# Fitting a minibinder to a WXG100 helical surface

A binder for this site has to solve two chemical problems at once. It must cover a long strip of aromatic and aliphatic side chains, where shape matters, and accommodate the charged residues along its borders. The target is a WXG100 family type VII secretion target from Streptosporangiaceae, possibly one domain of the full protein.

Target sequence: MSGPQDQVLIDWKSIRELAVLFDRLGDDVVRRKRAATSLGSAAGLVGGDEEGRAFAEWYTDGFDSLTGAMTRIAEKNFTWAGDLRDFDKLWDHLEHKIISTLPEIPDIPAPPIPQAPPRGVGA

Starting binder, a 74-residue minibinder: MSERALERLEAALDRADRAPSYGDGDSDDLKLLAEIIEEAVDGGEIDVVTGLAFLEAFIRIFQRLARRFLRRRR

The binder lays helix 3 along the nonpolar strip, while helix 2 runs beside it toward the target's R72 and K76. Every structure and outcome here is a computer prediction, and none has been measured. Each round makes one or two swaps in the parent sequence, the best design up to that point, and is judged against it.

## The aromatic patch and the middle of helix 3

Round 1 makes the swaps F62I and L70I, which together are predicted to improve binding greatly. The binder's F62 lies against the target's W58, Y59, G62 and F63, and the smaller isoleucine keeps the aromatic partners while letting go of G62. Farther along helix 3, the binder's I70 still meets target L45 but trades F55 for V46. Binder E38 also gains target A69. Compact, beta-branched side chains may seat the helix better, though neither swap can be credited alone. Both enter the parent sequence.

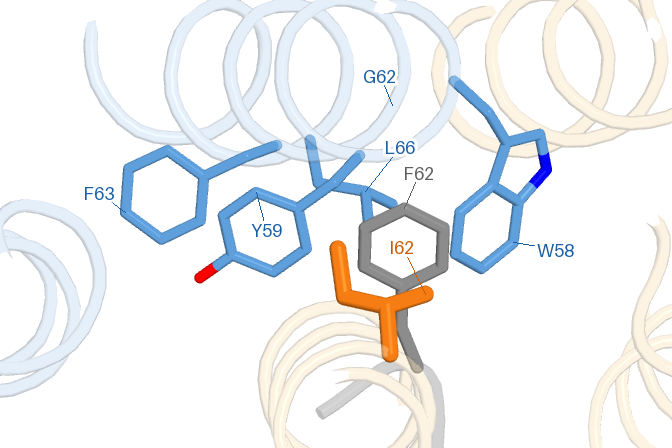
F62I beside target W58, Y59, G62, F63 and L66, with the old side chain gray, the new one orange and the target's residues blue. Each close-up shows one of several predicted models, with close polar atoms joined by dashes; the description keeps to bonds found in a majority of the models.

Round 2 combines I62L with R72L, and the prediction is a large impairment of binding. Leucine at binder position 62 regains target G62, but removing the binder's R72 breaks a salt bridge to target E51 and leaves nothing lasting in its place. Binder S27 also loses target W58, and binder L55 loses target L66. The missing charge pair, a shifted helix or both could be responsible.

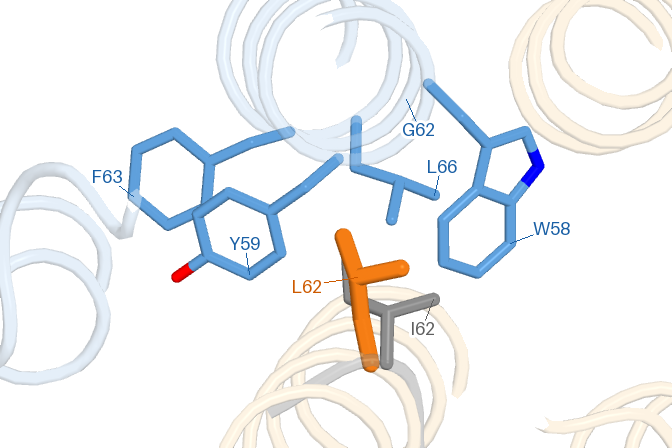
I62L among target W58, Y59, G62, F63 and L66.

In round 3, I59L alone is predicted to impair binding. The binder's I59 rests on target A36, F63 and L66. Leucine keeps these and adds T67, yet binder L55 loses its hold on target L66. Moving the branch one carbon outward may disturb the neighbouring fit, so a longer reach need not be a gain.

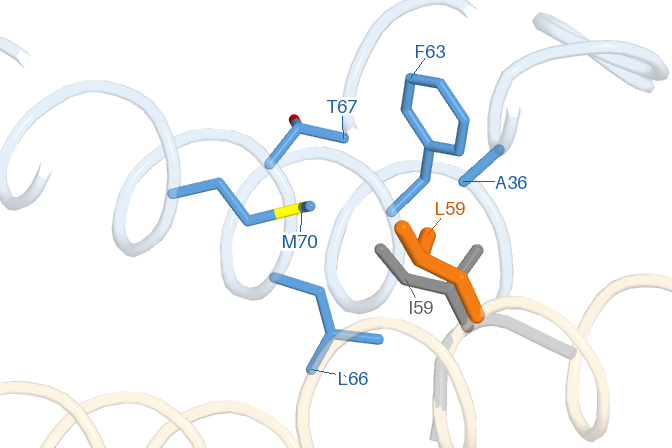
I59L with target A36, F63, L66, T67 and M70.

## The flanks of the nonpolar strip

Round 4 brings L52N and Q63T, a pair predicted to impair binding severely. In the parent sequence, binder L52 covers target V29 and M70, while binder Q63 touches target L39 and Y59 and hydrogen-bonds to the backbone of A36. The variant cannot be placed reliably, so its contacts are unknown. A polar asparagine plausibly suits the greasy V29 and M70 poorly, and threonine may be too short to fill glutamine's place.

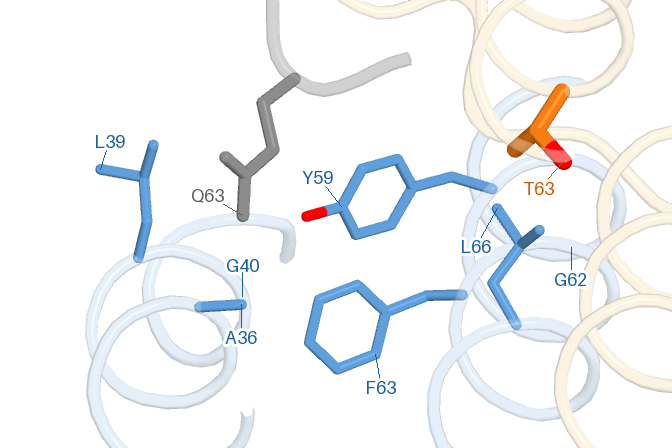
Q63T, laid onto the earlier design's pose, near target A36, L39, Y59 and F63.

Round 5 removes a hydroxyl from a binder loop with Y22F, and this is predicted to impair binding. Tyrosine leans on target F55, while phenylalanine meets both F55 and W58. The contacts do not explain the loss, and the parent sequence keeps its tyrosine.

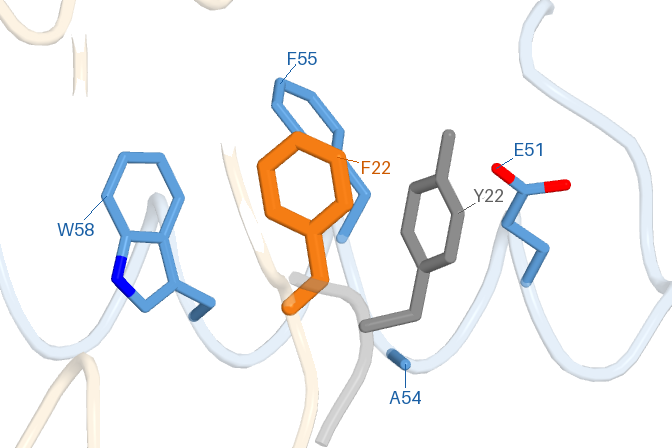
Y22F near target E51, A54, F55 and W58.

With A66L and R67L, round 6 is predicted to improve binding. The binder's small A66 faces target F55 and Y59, and leucine keeps both while extending to A42, probably filling space that a methyl group leaves empty. Binder R67 only grazes target L39, and its replacement has no consistent partner. Elsewhere, binder V48 gains target I73. The contacts point toward position 66, but the swaps are not tested separately, and both are carried forward.

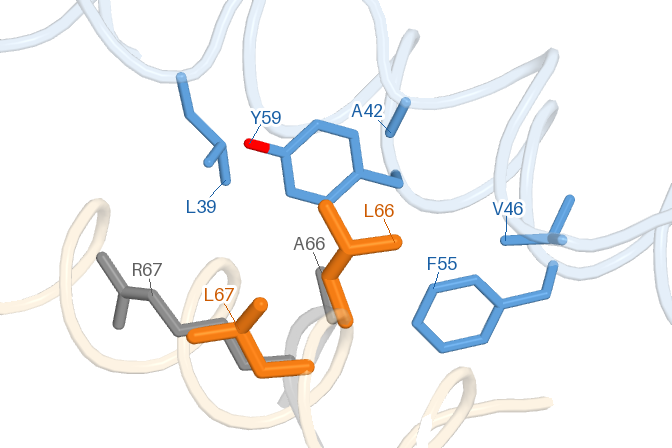
A66L and R67L with target L39, A42, V46, F55 and Y59.

Round 7 pairs L55Y with I62T and is predicted to impair binding. The binder's L55 spans target L66, A69 and M70, whereas the longer tyrosine gives up L66 for I73. Threonine at binder position 62 retains only target Y59, losing W58 and F63. It shares isoleucine's branching, but its smaller, polar side chain probably covers these rings poorly. Binder D42 and L52 also lose close contact with target K76 and M70, respectively.

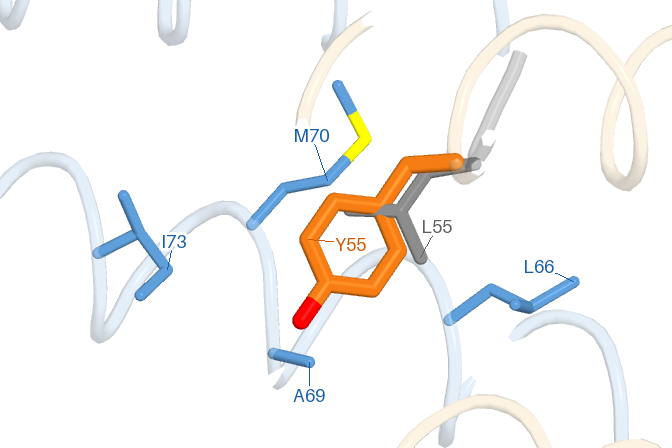
L55Y against target L66, A69, M70 and I73.

## The basic edge and the pocket beside target F55

Round 8 introduces E38Y and F58L, which leave predicted binding essentially unchanged. The binder's E38 touches target A69 and forms salt bridges with R72 and K76. Tyrosine gives these up to lie against target R72 and I73. At binder position 58, leucine meets target L66 just as phenylalanine does. The swaps could each be neutral or could cancel, and neither is adopted here.

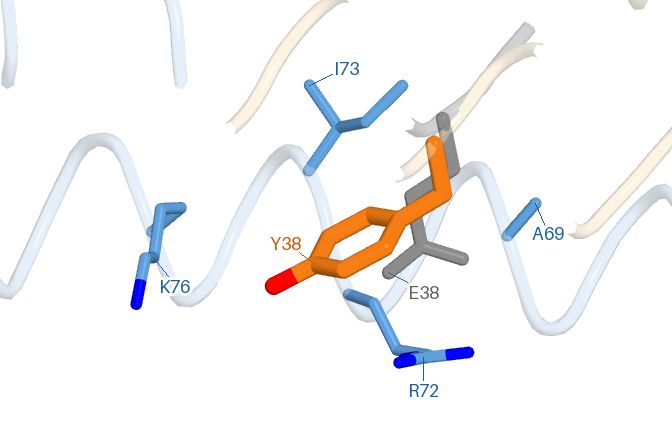
E38Y beside target A69, R72, I73 and K76.

In round 9, L66I and I70L are predicted to impair binding sharply. The parent sequence sets binder L66 against target A42, F55 and Y59, and binder I70 against target L45. The variant yields no dependable complex, although its chemical composition is identical. Branching near the backbone may fit position 66 badly, but the return to leucine at 70 could also contribute.

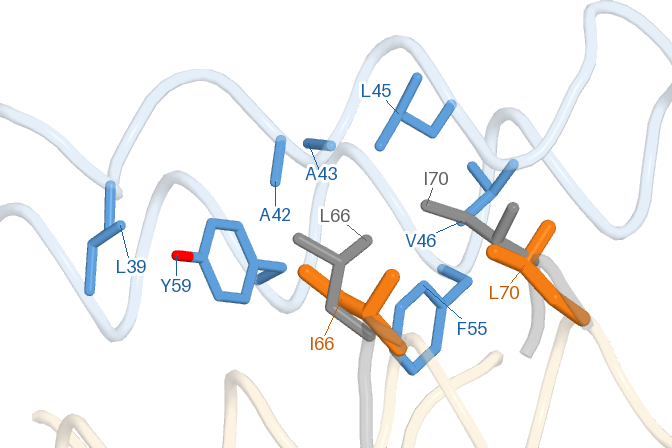
L66I and I70L with target L39, A42, L45, V46, F55 and Y59.

Round 10 tries E38R with L66H, and a large impairment of binding is predicted. No trustworthy arrangement emerges, so only the old contacts offer clues. Arginine would put positive charge where the binder's glutamate pairs with target R72 and K76. Histidine would bring a polar ring into the nonpolar space by target A42, F55 and Y59. Either mismatch could be costly.

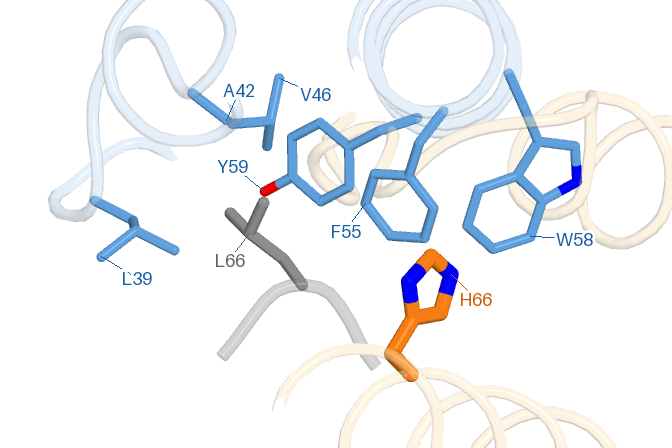
L66H, laid onto the earlier design's pose, near target A42, F55, W58 and Y59.

Round 11 makes E38Y by itself, and the swap is predicted to improve binding. The binder's tyrosine again rests against target R72 and I73, and binder E35 now forms a salt bridge with target R72. The ring probably covers nonpolar surface while a neighbouring acid takes over the charge pairing. Because round 8 starts from the same parent sequence, F58L appears to cancel this benefit there, despite keeping its contact. Y38 is retained.

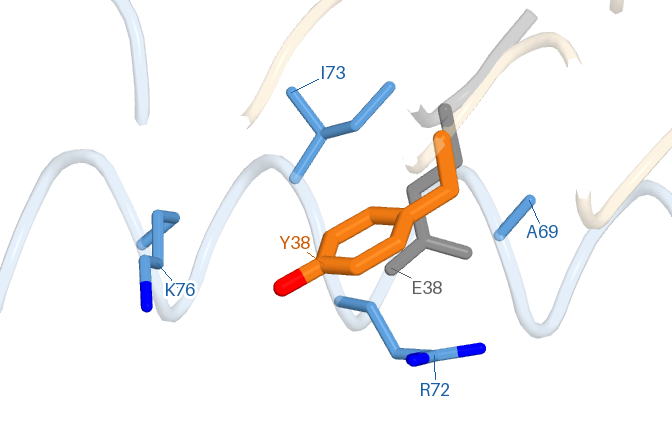
E38Y with target A69, R72, I73 and K76.

## Around target G62, L39 and V29

The swaps in round 12 are L30N and Q63H, and they are predicted to improve binding. The binder's L30 touches target W58 and G62, while asparagine keeps only G62. Histidine at binder position 63 stays against target L39 but loses Y59 and the hydrogen bond to the A36 backbone. These thinner contacts do not account for the gain, though they suggest that the hydrogen bond is dispensable. The parent sequence takes both swaps.

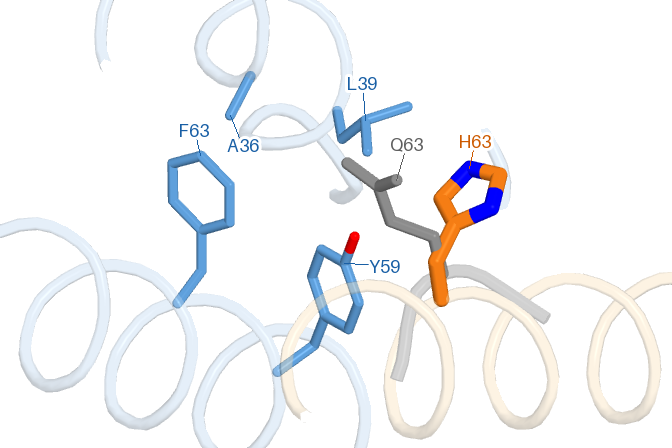
Q63H near target A36, L39, Y59 and F63.

For round 13, Y38E and L52V are predicted to impair binding. Glutamate at binder position 38 restores salt bridges to target R72 and K76, but contact with I73 disappears, as does the bridge from binder E35. The shorter valine at binder position 52 keeps target V29 and R32 but no longer reaches M70. Undoing round 11 probably explains part of the loss, and exposing M70 may add to it.

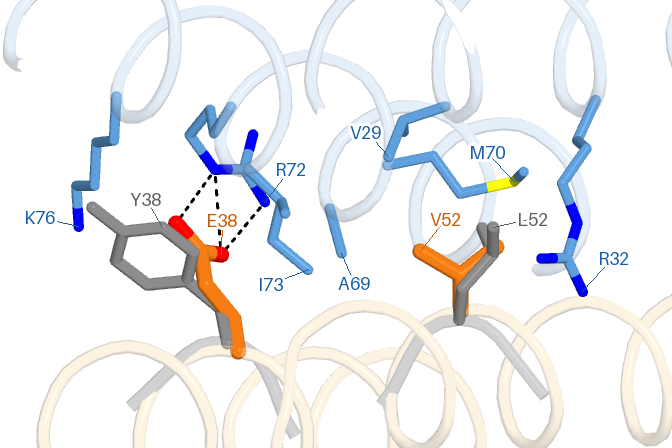
Y38E and L52V with target V29, R32, M70, R72, I73 and K76.

## The binder's loops and the face of helix 3

Round 14 joins Y22H to I59L, with impaired binding predicted. By now binder Y22 only brushes target W58, and histidine makes similarly faint contact with F55 and W58. Leucine at binder position 59 again adds target T67 to F63 and L66. The result agrees with round 3, although histidine's share is unknown.

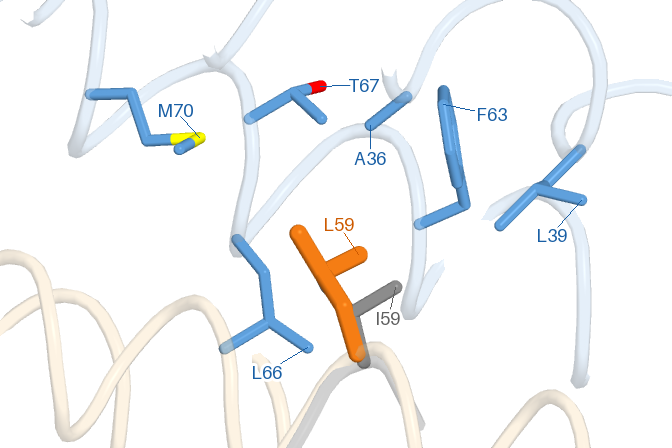
I59L among target A36, L39, F63, L66, T67 and M70.

Round 15, with Y22F and S27A, makes no appreciable difference to predicted binding. The binder's phenylalanine settles against target A54, F55 and W58, while alanine loses the serine's light contact with target W58 and D61. Both S27A and the changed parent sequence distinguish this from round 5, but in neither case does wider contact at position 22 bring a gain. The swaps are set aside.

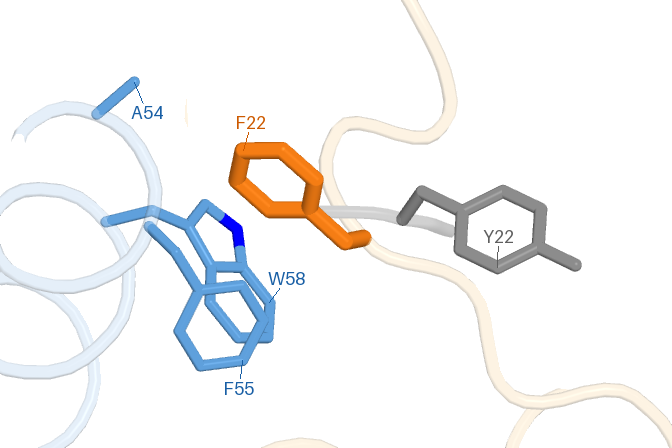
Y22F against target A54, F55 and W58.

V48I and I62F, in round 16, are predicted to impair binding. The binder's V48 sits against target L25 and I73, whereas isoleucine only skims V29, I73, N77 and W80. Phenylalanine at binder position 62 keeps target W58 and Y59 but exchanges F63 for G62 and L66. Binder I59 gains target A36, while binder D42 loses close contact with target K76. The added bulk may displace the helix, which would be consistent with round 1.

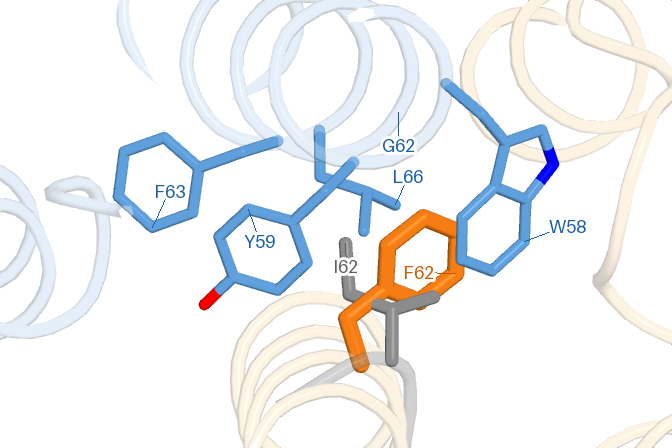
I62F with target W58, Y59, G62, F63 and L66.

Round 17 makes G44L and I46E, and the pair is predicted to impair binding heavily. Both binder residues lie in the loop between helices 2 and 3, without lasting target contacts, and the variant has no reliable placement. The cause may be internal, since glycine can permit a tight turn and isoleucine may help hold the helices together.

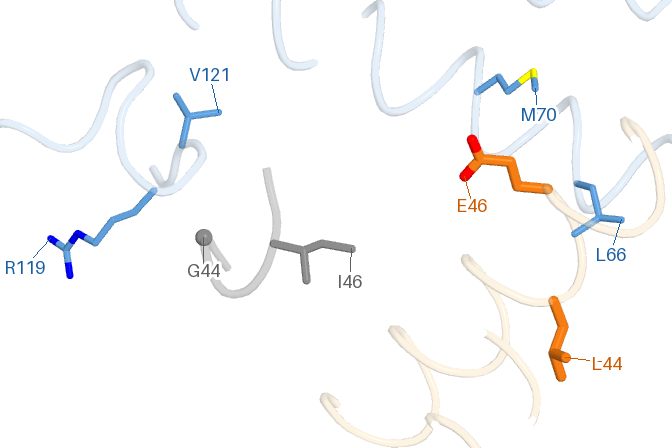
G44L and I46E, laid onto the earlier design's pose, with target L66, M70, R119 and V121.

## The whole interface

The best design comes from round 12 and carries L30N, E38Y, F62I, Q63H, A66L, R67L and L70I. Its complex is modelled with confidence, and its predicted binding is greatly improved over the start.

Final sequence: MSERALERLEAALDRADRAPSYGDGDSDDNKLLAEIIYEAVDGGEIDVVTGLAFLEAFIRIIHRLLLRFIRRRR

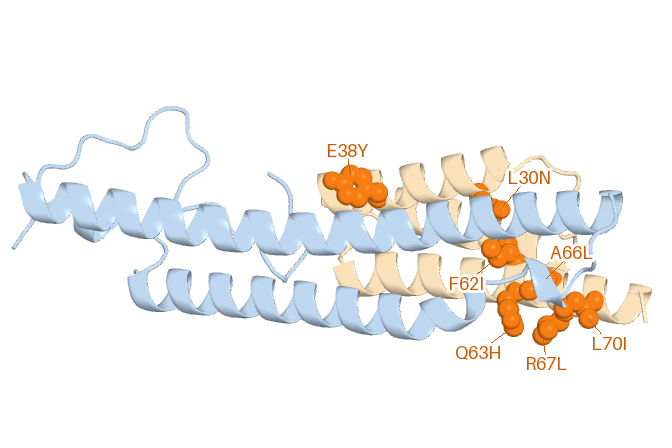
The whole final complex, with the target pale blue, the binder pale orange and side chains that differ from the start as orange spheres.

The predictions favor a closely fitted nonpolar face on binder helix 3. Binder I59 and I62 cover the target's W58, Y59, F63 and L66, while binder L66 and I70 meet target A42, F55, Y59 and L45. Toward the other end, binder V48, L52 and L55 cover target L25, V29, M70 and I73, and phenylalanine seems preferable to leucine at binder position 58.

At the borders, the favored design has a tyrosine at binder position 38 against target R72 and I73, with binder E35, D42 and E56 pairing with target R72, K76 and R32. The binder's R73 answers the target's acidic D49 and E51.

The predictions argue against leucine at binder position 59. More tentatively, since these swaps come in pairs, they discourage polar residues at binder positions 52, 62 and 66, added bulk at 48, 55 and 62, positive charge at 38, removing the binder's R72, and altering the loop at 44 and 46. Across this surface, the shape of a side chain appears to matter more than how many target residues it reaches.